The target is DNA-directed RNA polymerase subunit epsilon from Streptococcus sanguinis.

Target sequence: MIYKVFYQETKERSPRREKTRALYLEIEAANELEGRIQARKLIEENTPYNIEFIELLSDKHLEYEKESGTFELTEF

Starting minibinder: GLNFLFKNMSKEERKKAVESLSKLSKNVEELMAKGTSPKEVLKYVKKNSSLKFLYPKVKGVGDKKPEDAFFDIMSIIDKALEALEKLQ

Backbone model:
Amino acid sequence: MIYKVFYQETKERSPRREKTRALYLEIEAANELEGRIQARKLIEENTPYNIEFIELLSDKHLEYEKESGTFELTEF
Amino acid sequence: GLNFLFKNMSKEERKKAVESLSKLSKNVEELMAKGTSPKEVLKYVKKNSSLKFLYPKVKGVGDKKPEDAFFDIMSIIDKALEALEKLQ
């Protein structure tokens, strides 16, 4: 499963949308909730990032992201 | 807060809450990608009785620009899911 993580590197209480970045994680999990737990753990353990939200990509949405030409999996 | 609400739910009620929040997240993305206004999205949330607890937290997004409303709604849903994740 591919999760798109929206995050910021700033710790501002009211983060600005223009500072939002995204990264992509490939995760093996039995279901969406377990994959969300693993994704959150990976970010928390390996980065100082402030997560805004995590999205499980459908096959159709993943295809769209790949067509943008900037899709790249993050590995820790 | 949501932690107090979720702690007082049964295991089955928490499971349904996770399923409803996950579905809402996907539906909000689809609706807003098709140009549905933040106010119309809020009507959708308000009608969903299983997500009644969420409406007070998202009701303020109706006056925001669509993109800002999207991020706010998705972040609020994520915080609810995170709270449920920690009770698993």

None of these binders has been made or tested; all structures and outcomes are computed predictions.

## Trial 1

Binder Glu29 lies near target Glu55, and binder Phe70 and Asp78 touch target Phe53. Asp78 also salt-bridges the target's Arg36 and Arg40 and hydrogen-bonds to its Ile54 backbone. Is p.Glu29Tyr + p.Phe70Met + p.Asp78Leu a stronger or weaker binder than the start?

It is predicted to be far weaker, with no reliable pose. Leucine cannot make aspartate's polar bonds, which may contribute.

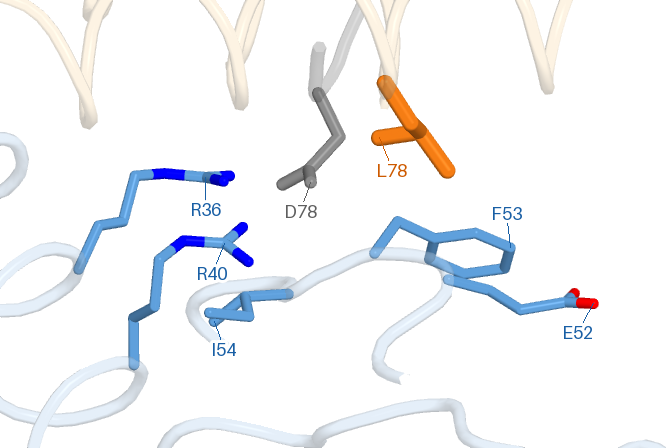
Binder p.Asp78Leu, old side chain gray and new orange, with target Arg36, Arg40 and Ile54 in blue. Dashes in these pictures mark polar contacts in a single prediction; a bond that most other predictions lack is treated as absent in the text.

## Trial 2

The binder's Val18 touches target Leu33, its Lys26 pairs with target Glu32, and its Ser75 bonds to the target's Glu52 backbone. Its Glu85 salt-bridges target Arg36 and Arg40. True or false: p.Val18Ser + p.Lys26Tyr + p.Ser75Lys + p.Glu85Gln weakens binding.

True: predicted binding falls sharply, and placement becomes uncertain. Removing salt bridges and a nonpolar contact together may be too much.

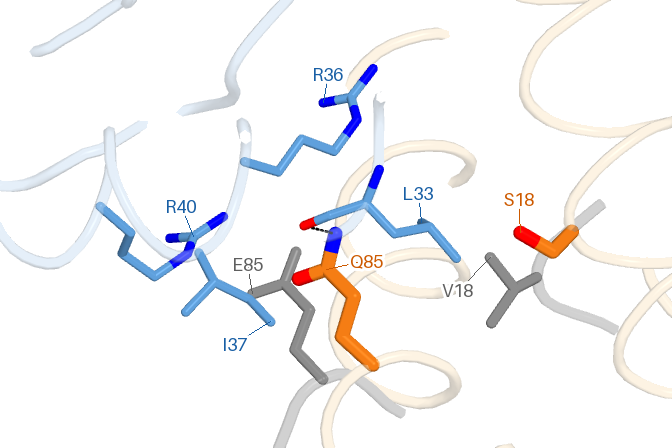
Binder p.Glu85Gln + p.Val18Ser with target Leu33, Arg36 and Arg40.

## Trial 3

Binder Lys26 and Ser75 contact target Glu32 and Glu52 respectively, while binder Asp78 and Glu82 both pair with target Arg40. Is p.Lys26Glu + p.Ser75Ile + p.Asp78Ile + p.Glu82Asp an improvement?

No, it is a large predicted step backward, without a dependable pose. Possible causes include repulsion from target Glu32 and the loss of binder Asp78's polar bonds.

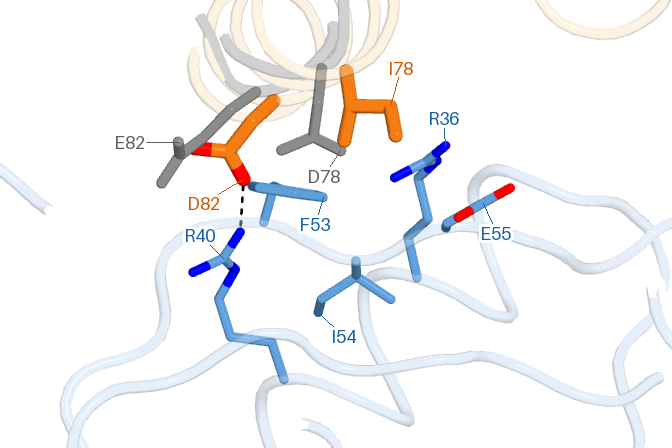
Binder p.Asp78Ile + p.Glu82Asp with target Arg36 and Arg40, the old binder overlaid on the new pose.

## Trial 4

Binder Glu29 faces the like-charged target Glu55. Binder Glu85 and Gln88 touch target Leu33, with Glu85 also bridging target Arg36 and Arg40. Would p.Glu29Ser + p.Glu85Trp + p.Gln88Val raise or lower binding?

It is expected to lower it greatly. Ser29 hydrogen-bonds to target Glu55, but Val88 makes no lasting contact. Trp85 rests against target Leu33 and Ile37 without the salt bridges, and binder Glu67 releases target Arg17. These losses probably outweigh the gains.

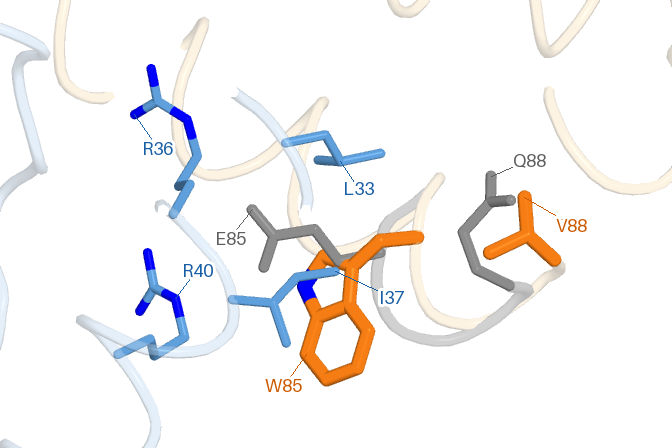
Binder p.Glu85Trp + p.Gln88Val with target Leu33, Arg36, Ile37 and Arg40.

## Trial 5

On the binder's fifth helix, Glu67 pairs with target Arg17, while Asp78 and Leu81 meet target Arg36. Does p.Glu67Ile + p.Asp78Glu + p.Leu81Val weaken or strengthen the grip?

It weakens the modelled grip severely, leaving no trustworthy pose. Isoleucine removes a charge, and glutamate, although still acidic, may fit differently from aspartate.

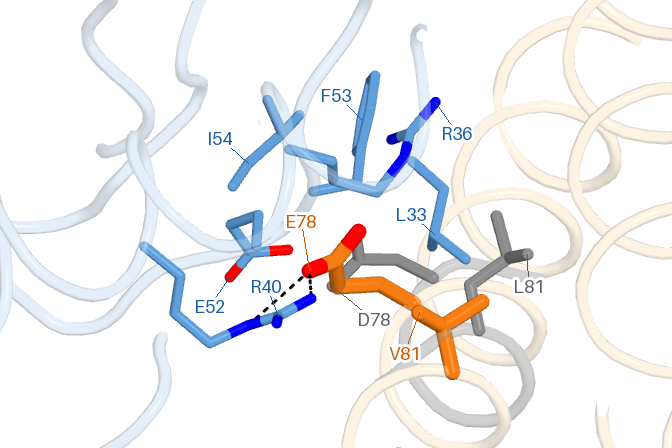
Binder p.Asp78Glu + p.Leu81Val with target Arg36, Arg40 and Ile54.

## Trial 6

Binder Glu29 neighbours target Glu55, binder Asp78 bonds to target Arg36, Arg40 and Ile54, and binder Leu81 leans on that same Arg36. Would p.Glu29His + p.Asp78Gln + p.Leu81Tyr tighten or loosen the grip?

Neither: predicted binding is about the same, so the start stays. Gln78 loses the salt bridges but keeps the bond to the target's Ile54 backbone. New hydrogen bonds may compensate, from His29 to target Glu55 and His61 and from Tyr81 to target Glu32.

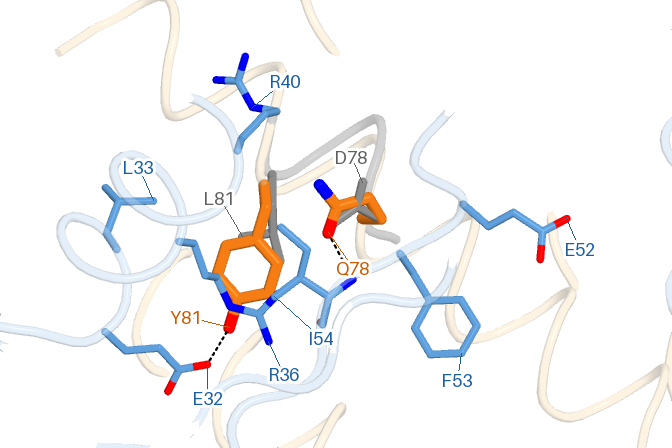
Binder p.Asp78Gln + p.Leu81Tyr with target Glu32, Arg36 and Ile54.

## Trial 7

Binder Phe71 and Met74 cover Phe53 on a target strand, and binder Glu85 pairs with Arg36 and Arg40 on a target helix. Which better describes p.Phe71Ile + p.Met74Ala + p.Glu85Phe, stronger or weaker?

Far weaker in the prediction, with no clear placement. Smaller side chains probably leave target Phe53 less covered, and phenylalanine cannot form salt bridges.

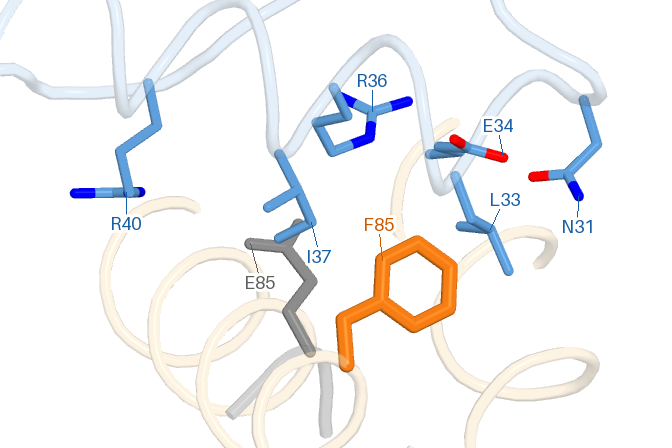
Binder p.Glu85Phe with target Leu33, Arg36, Ile37 and Arg40.

## Trial 8

Binder Phe70 touches target Phe53, and binder Leu81 and Glu85 lie against target Arg36. True or false: p.Phe70Met + p.Leu81His + p.Glu85His makes a weaker binder.

True, by a wide predicted margin, and the pose is unreliable. The histidines may supply neither the nonpolar surface nor the negative charge that suited this arginine.

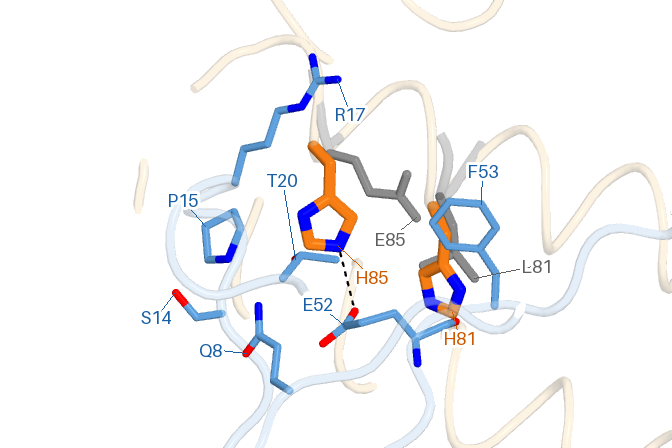
Binder p.Glu85His + p.Leu81His with target Arg17, Thr20 and Phe53, the old binder overlaid on the new pose.

## Trial 9

The binder's Glu67 pairs with target Arg17, and its Phe71 touches target Phe6, Thr20 and Phe53. Its Ser75 and Asp78 bond to the target backbone at Glu52 and Ile54 respectively. Is p.Glu67Met + p.Phe71Trp + p.Ser75Arg + p.Asp78Asn an improvement?

No, computed binding is worse, and the binder shifts. Trp71 lies on target Arg17, which Met67 only grazes, and Arg75 has no steady partner. Asn78 bonds to the backbone of target Glu52 instead of Ile54. Lost salt bridges and a bulkier ring may drive the shift.

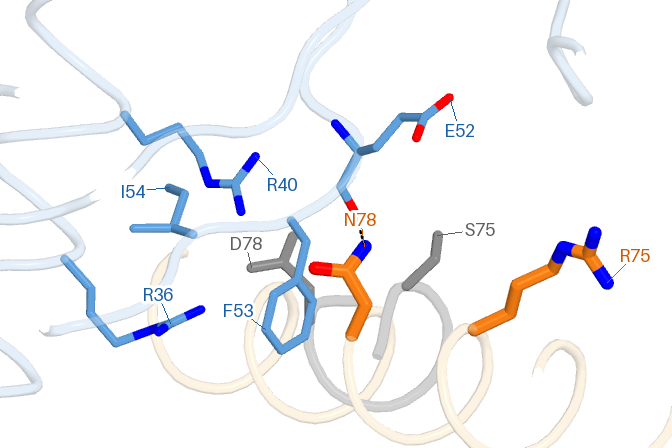
Binder p.Asp78Asn + p.Ser75Arg with target Glu52, Phe53 and Ile54.

## Trial 10

Binder Ser22 brushes target Glu32, while binder Glu82 and Glu85 salt-bridge target Arg40. Would p.Ser22Arg + p.Glu82Tyr + p.Glu85Gln raise or lower binding?

It lowers predicted binding greatly, and no convincing pose emerges. This design may need those acids, or the long Arg22 may crowd the interface.

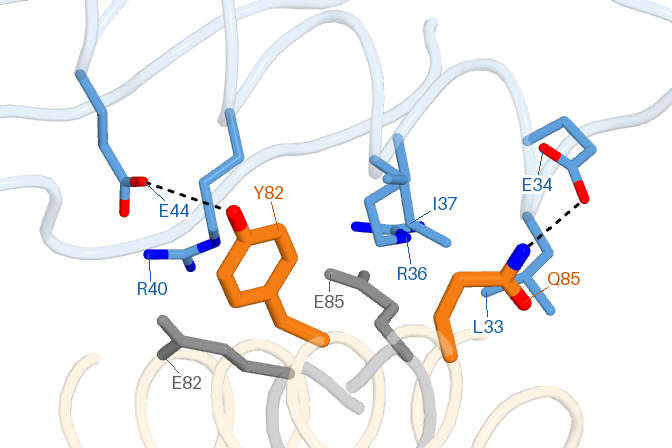
Binder p.Glu85Gln + p.Glu82Tyr with target Arg36, Arg40 and Glu44.

## Trial 11

Binder Ala33, in the second helix, and Thr36, in a loop, have no steady target contact; binder Ser75 bonds to the target's Glu52 backbone. Does p.Ala33Arg + p.Thr36Lys + p.Ser75Lys weaken or strengthen the grip?

It strengthens the predicted grip, making this the best design so far. Arg33 reaches target Tyr64, and Lys75 salt-bridges target Glu52 while lying against Phe53. Binder Lys36 stays free. Long side chains plausibly help by offering nonpolar stems as well as charged tips.

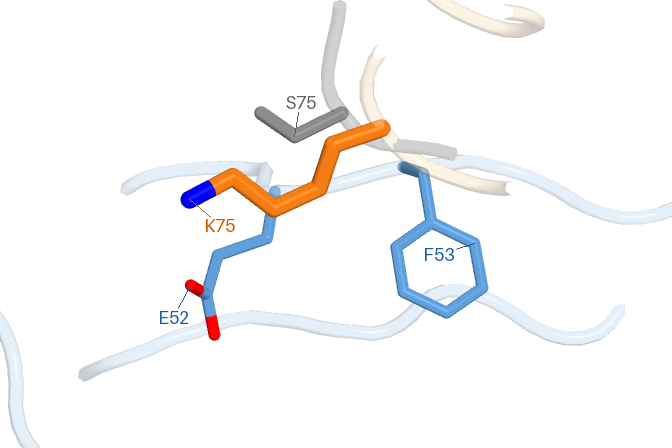
Binder p.Ser75Lys with target Glu52 and Phe53.

## Trial 12

Binder Glu29 now touches target His61. Binder Asp78 still bridges target Arg36 and Arg40, with binder Leu81 against the former. Would adding p.Glu29Leu + p.Asp78Arg + p.Leu81Glu tighten or loosen the grip?

It loosens the modelled grip drastically, leaving the pose in doubt. Binder Arg78 would face the target's arginines, so repulsion is a likely contributor.

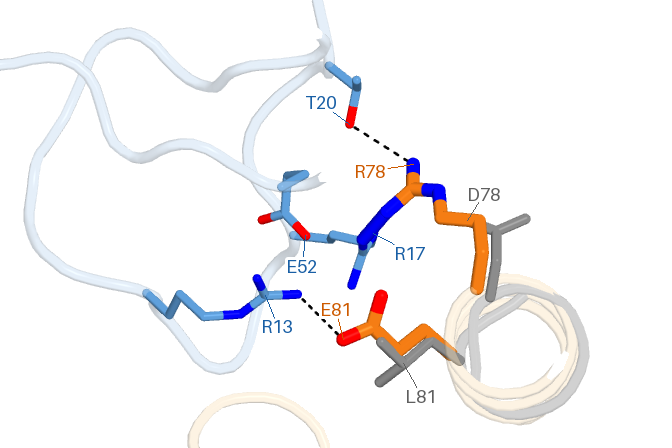
Binder p.Asp78Arg + p.Leu81Glu with target Arg13, Arg17 and Glu52, the old binder overlaid on the new pose.

## Trial 13

Along the binder's second helix, Lys15 has no steady partner, Lys26 grazes target Glu32 and Leu56, and Glu29 touches target His61. Is p.Lys15Ile + p.Lys26Asp + p.Glu29Ser stronger or weaker than the best design so far?

It is predicted to be stronger and is carried forward. Ile15 covers target Asn31 and Leu33, Asp26 hydrogen-bonds to target Ser58 and His61, and Ser29 to target Glu55. Added packing and short polar links apparently outweigh placing Asp26 near that acidic Glu55.

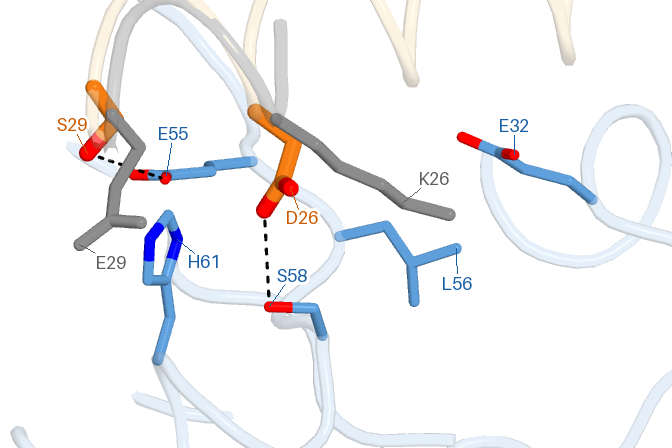
Binder p.Glu29Ser + p.Lys26Asp with target Glu55, Ser58 and His61.

## Trial 14

Binder Phe4, Ser20 and Ser25 make no lasting target contact, while binder Met74 rests on target Phe53 and Glu55. True or false: p.Phe4Glu + p.Ser20Lys + p.Ser25Gln + p.Met74Lys weakens binding.

False: predicted binding improves slightly, and these mutations are kept. Lys74 preserves methionine's packing and adds a salt bridge to target Glu55, while Gln25 bonds to the target's Ile54 backbone. These probably explain the gain, as binder Glu4 and Lys20 remain unengaged.

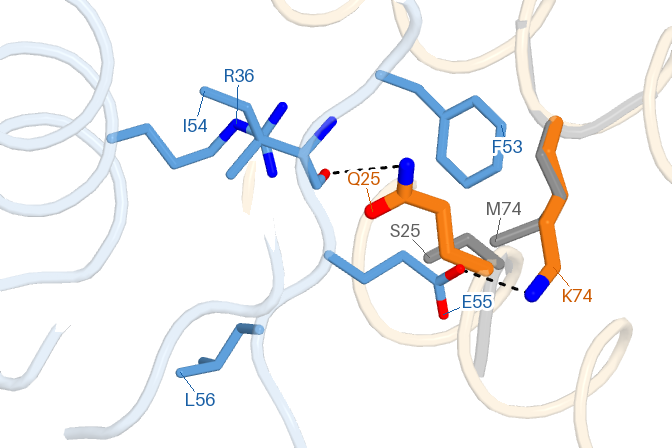
Binder p.Met74Lys + p.Ser25Gln with target Phe53, Ile54 and Glu55.

## Trial 15

The binder's Lys74 pairs with target Glu55, its Glu82 touches target Arg40, and its Glu85 bridges target Arg36 and Arg40. Is p.Lys74Tyr + p.Glu82Tyr + p.Glu85Gln an improvement?

No, it is predicted to be on par and is not kept. Salt bridges go, but packing persists: Tyr74 on target Phe53, Tyr82 on target Arg40, and Gln85 on target Leu33, Arg36 and Ile37. The contrast with trial 10 may reflect the broader interface or the absence of binder Arg22.

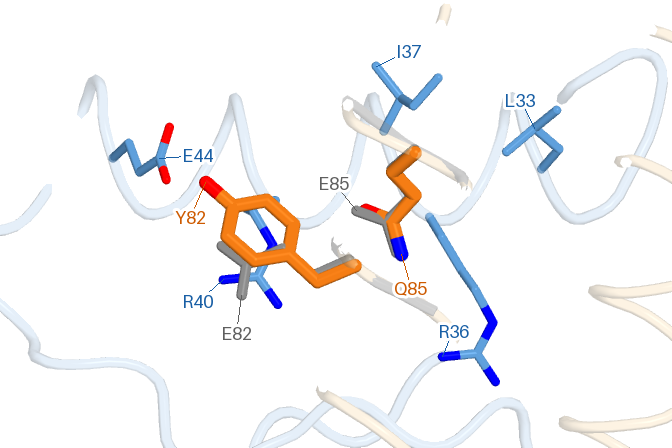
Binder p.Glu85Gln + p.Glu82Tyr with target Leu33, Arg36, Ile37 and Arg40.

## Trial 16

The binder's Ile15 touches target Asn31 and Leu33, its Arg33 bonds to target Tyr64, and its Glu67 pairs with target Arg17; its Ile76 has no target partner. Would p.Ile15Lys + p.Arg33Pro + p.Glu67Met + p.Ile76Ala raise or lower binding?

It is expected to lower it. Lys15 and Pro33 lose contact, and Met67 touches target Arg17 without a salt bridge. The binder's second helix probably loses support at both ends, and proline may also distort it.

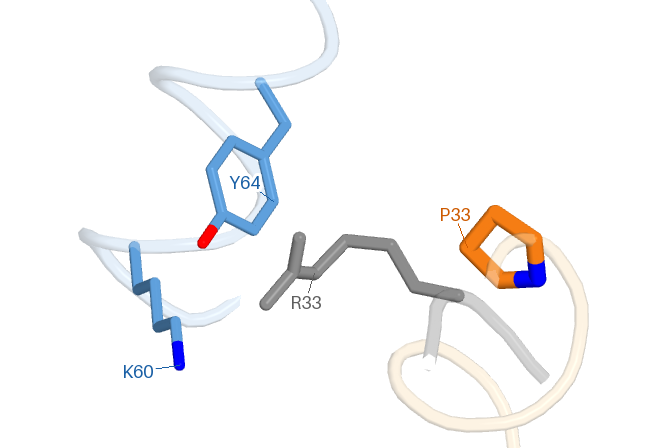
Binder p.Arg33Pro with target Lys60 and Tyr64.

## Trial 17

Binder Val18 touches target Glu32 and Leu33, and binder Glu30 bonds to target Lys60 and His61. Binder Asp78 holds target Arg36, Arg40 and Ile54, while binder Glu82 touches that Arg40. Does p.Val18Lys + p.Glu30Asn + p.Asp78Ala + p.Glu82Gln weaken or strengthen the grip?

It weakens the computed grip greatly, and the binder moves. Lys18 pairs with target Glu32, Asn30 meets target Tyr64, and Gln82 meets target Arg36, but Ala78 hardly reaches the target. Losing aspartate's bonds plausibly unseats the binder.

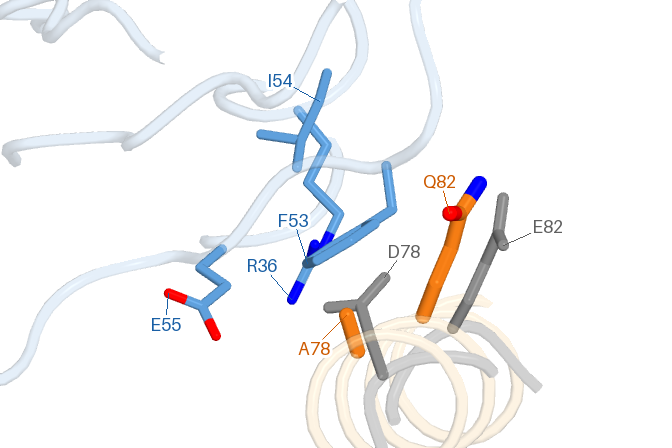
Binder p.Asp78Ala + p.Glu82Gln with target Arg36, Phe53 and Ile54, the old binder overlaid on the new pose.

## Trial 18

The binder's Glu19 skims target Glu32, its Arg33 hydrogen-bonds to target Tyr64, and its Asp68 pairs with target Arg17. Would p.Glu19Leu + p.Arg33Met + p.Asp68Glu tighten or loosen the grip?

Loosen it, the prediction says. Leu19 lies against target Glu32 and Met33 against target His61 and Tyr64, but Glu68 loses its partner and binder Gln25 its backbone bond. The added packing seemingly cannot replace these polar links.

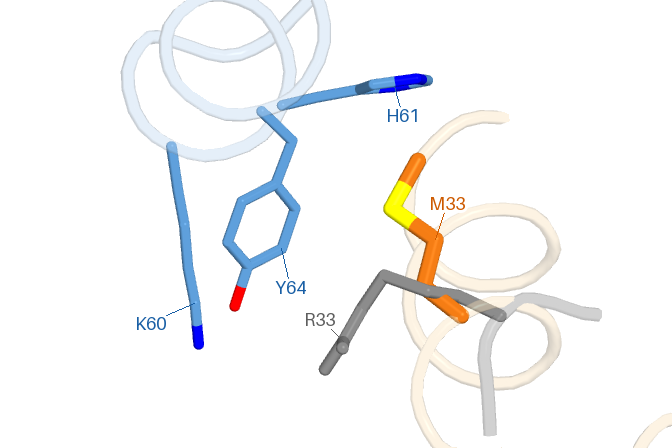
Binder p.Arg33Met with target Lys60, His61 and Tyr64.

## The best design and what the target wants

The best design overall comes from trial 14 and also carries the mutations of trials 11 and 13. Its predicted binding is far better than the start's, with a confidently modelled interface.

Final sequence: GLNELFKNMSKEERIKAVEKLSKLQDNVSELMRKGKSPKEVLKYVKKNSSLKFLYPKVKGVGDKKPEDAFFDIKKIIDKALEALEKLQ

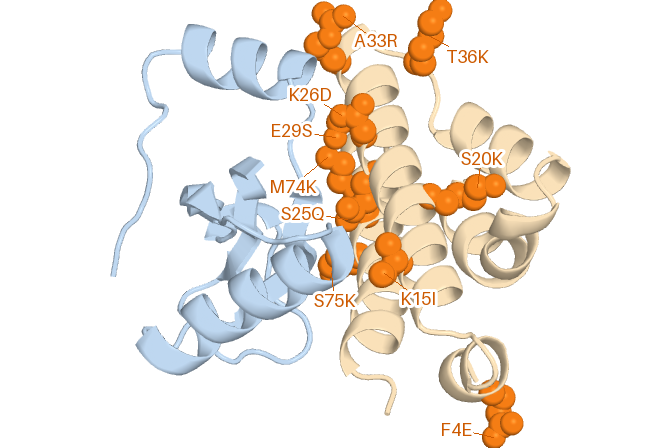
The final complex, target pale blue and binder pale orange, with side chains that differ from the start as orange spheres.

On the binder's fifth helix, the predictions favor Asp78, which links target Arg36 and Arg40 with the Ile54 backbone. The only replacement in a variant that holds level is glutamine, which keeps the backbone bond. They also favor binder Phe71, Lys74 and Lys75 around target Phe53, with the lysines pairing with target Glu55 and Glu52. Binder Glu67 and Asp68 suit target Arg17, and binder Leu81 and Glu85 suit target Arg36, although the charges at binder positions 82 and 85 appear dispensable in the final design.

On the binder's second helix, they favor nonpolar Ile15 and Val18 against target Leu33, and Arg33 against target Tyr64. Between these, the binder's polar Gln25, Asp26, Ser29 and Glu30 hydrogen-bond along the target stretch from Ile54 to His61.

Because the mutations come in groups, each individual preference is an inference. Taken together, the predictions argue against nonpolar or positive side chains at binder position 78, proline at 33, thinner packing over target Phe53, and removing several polar links without supplying new contacts.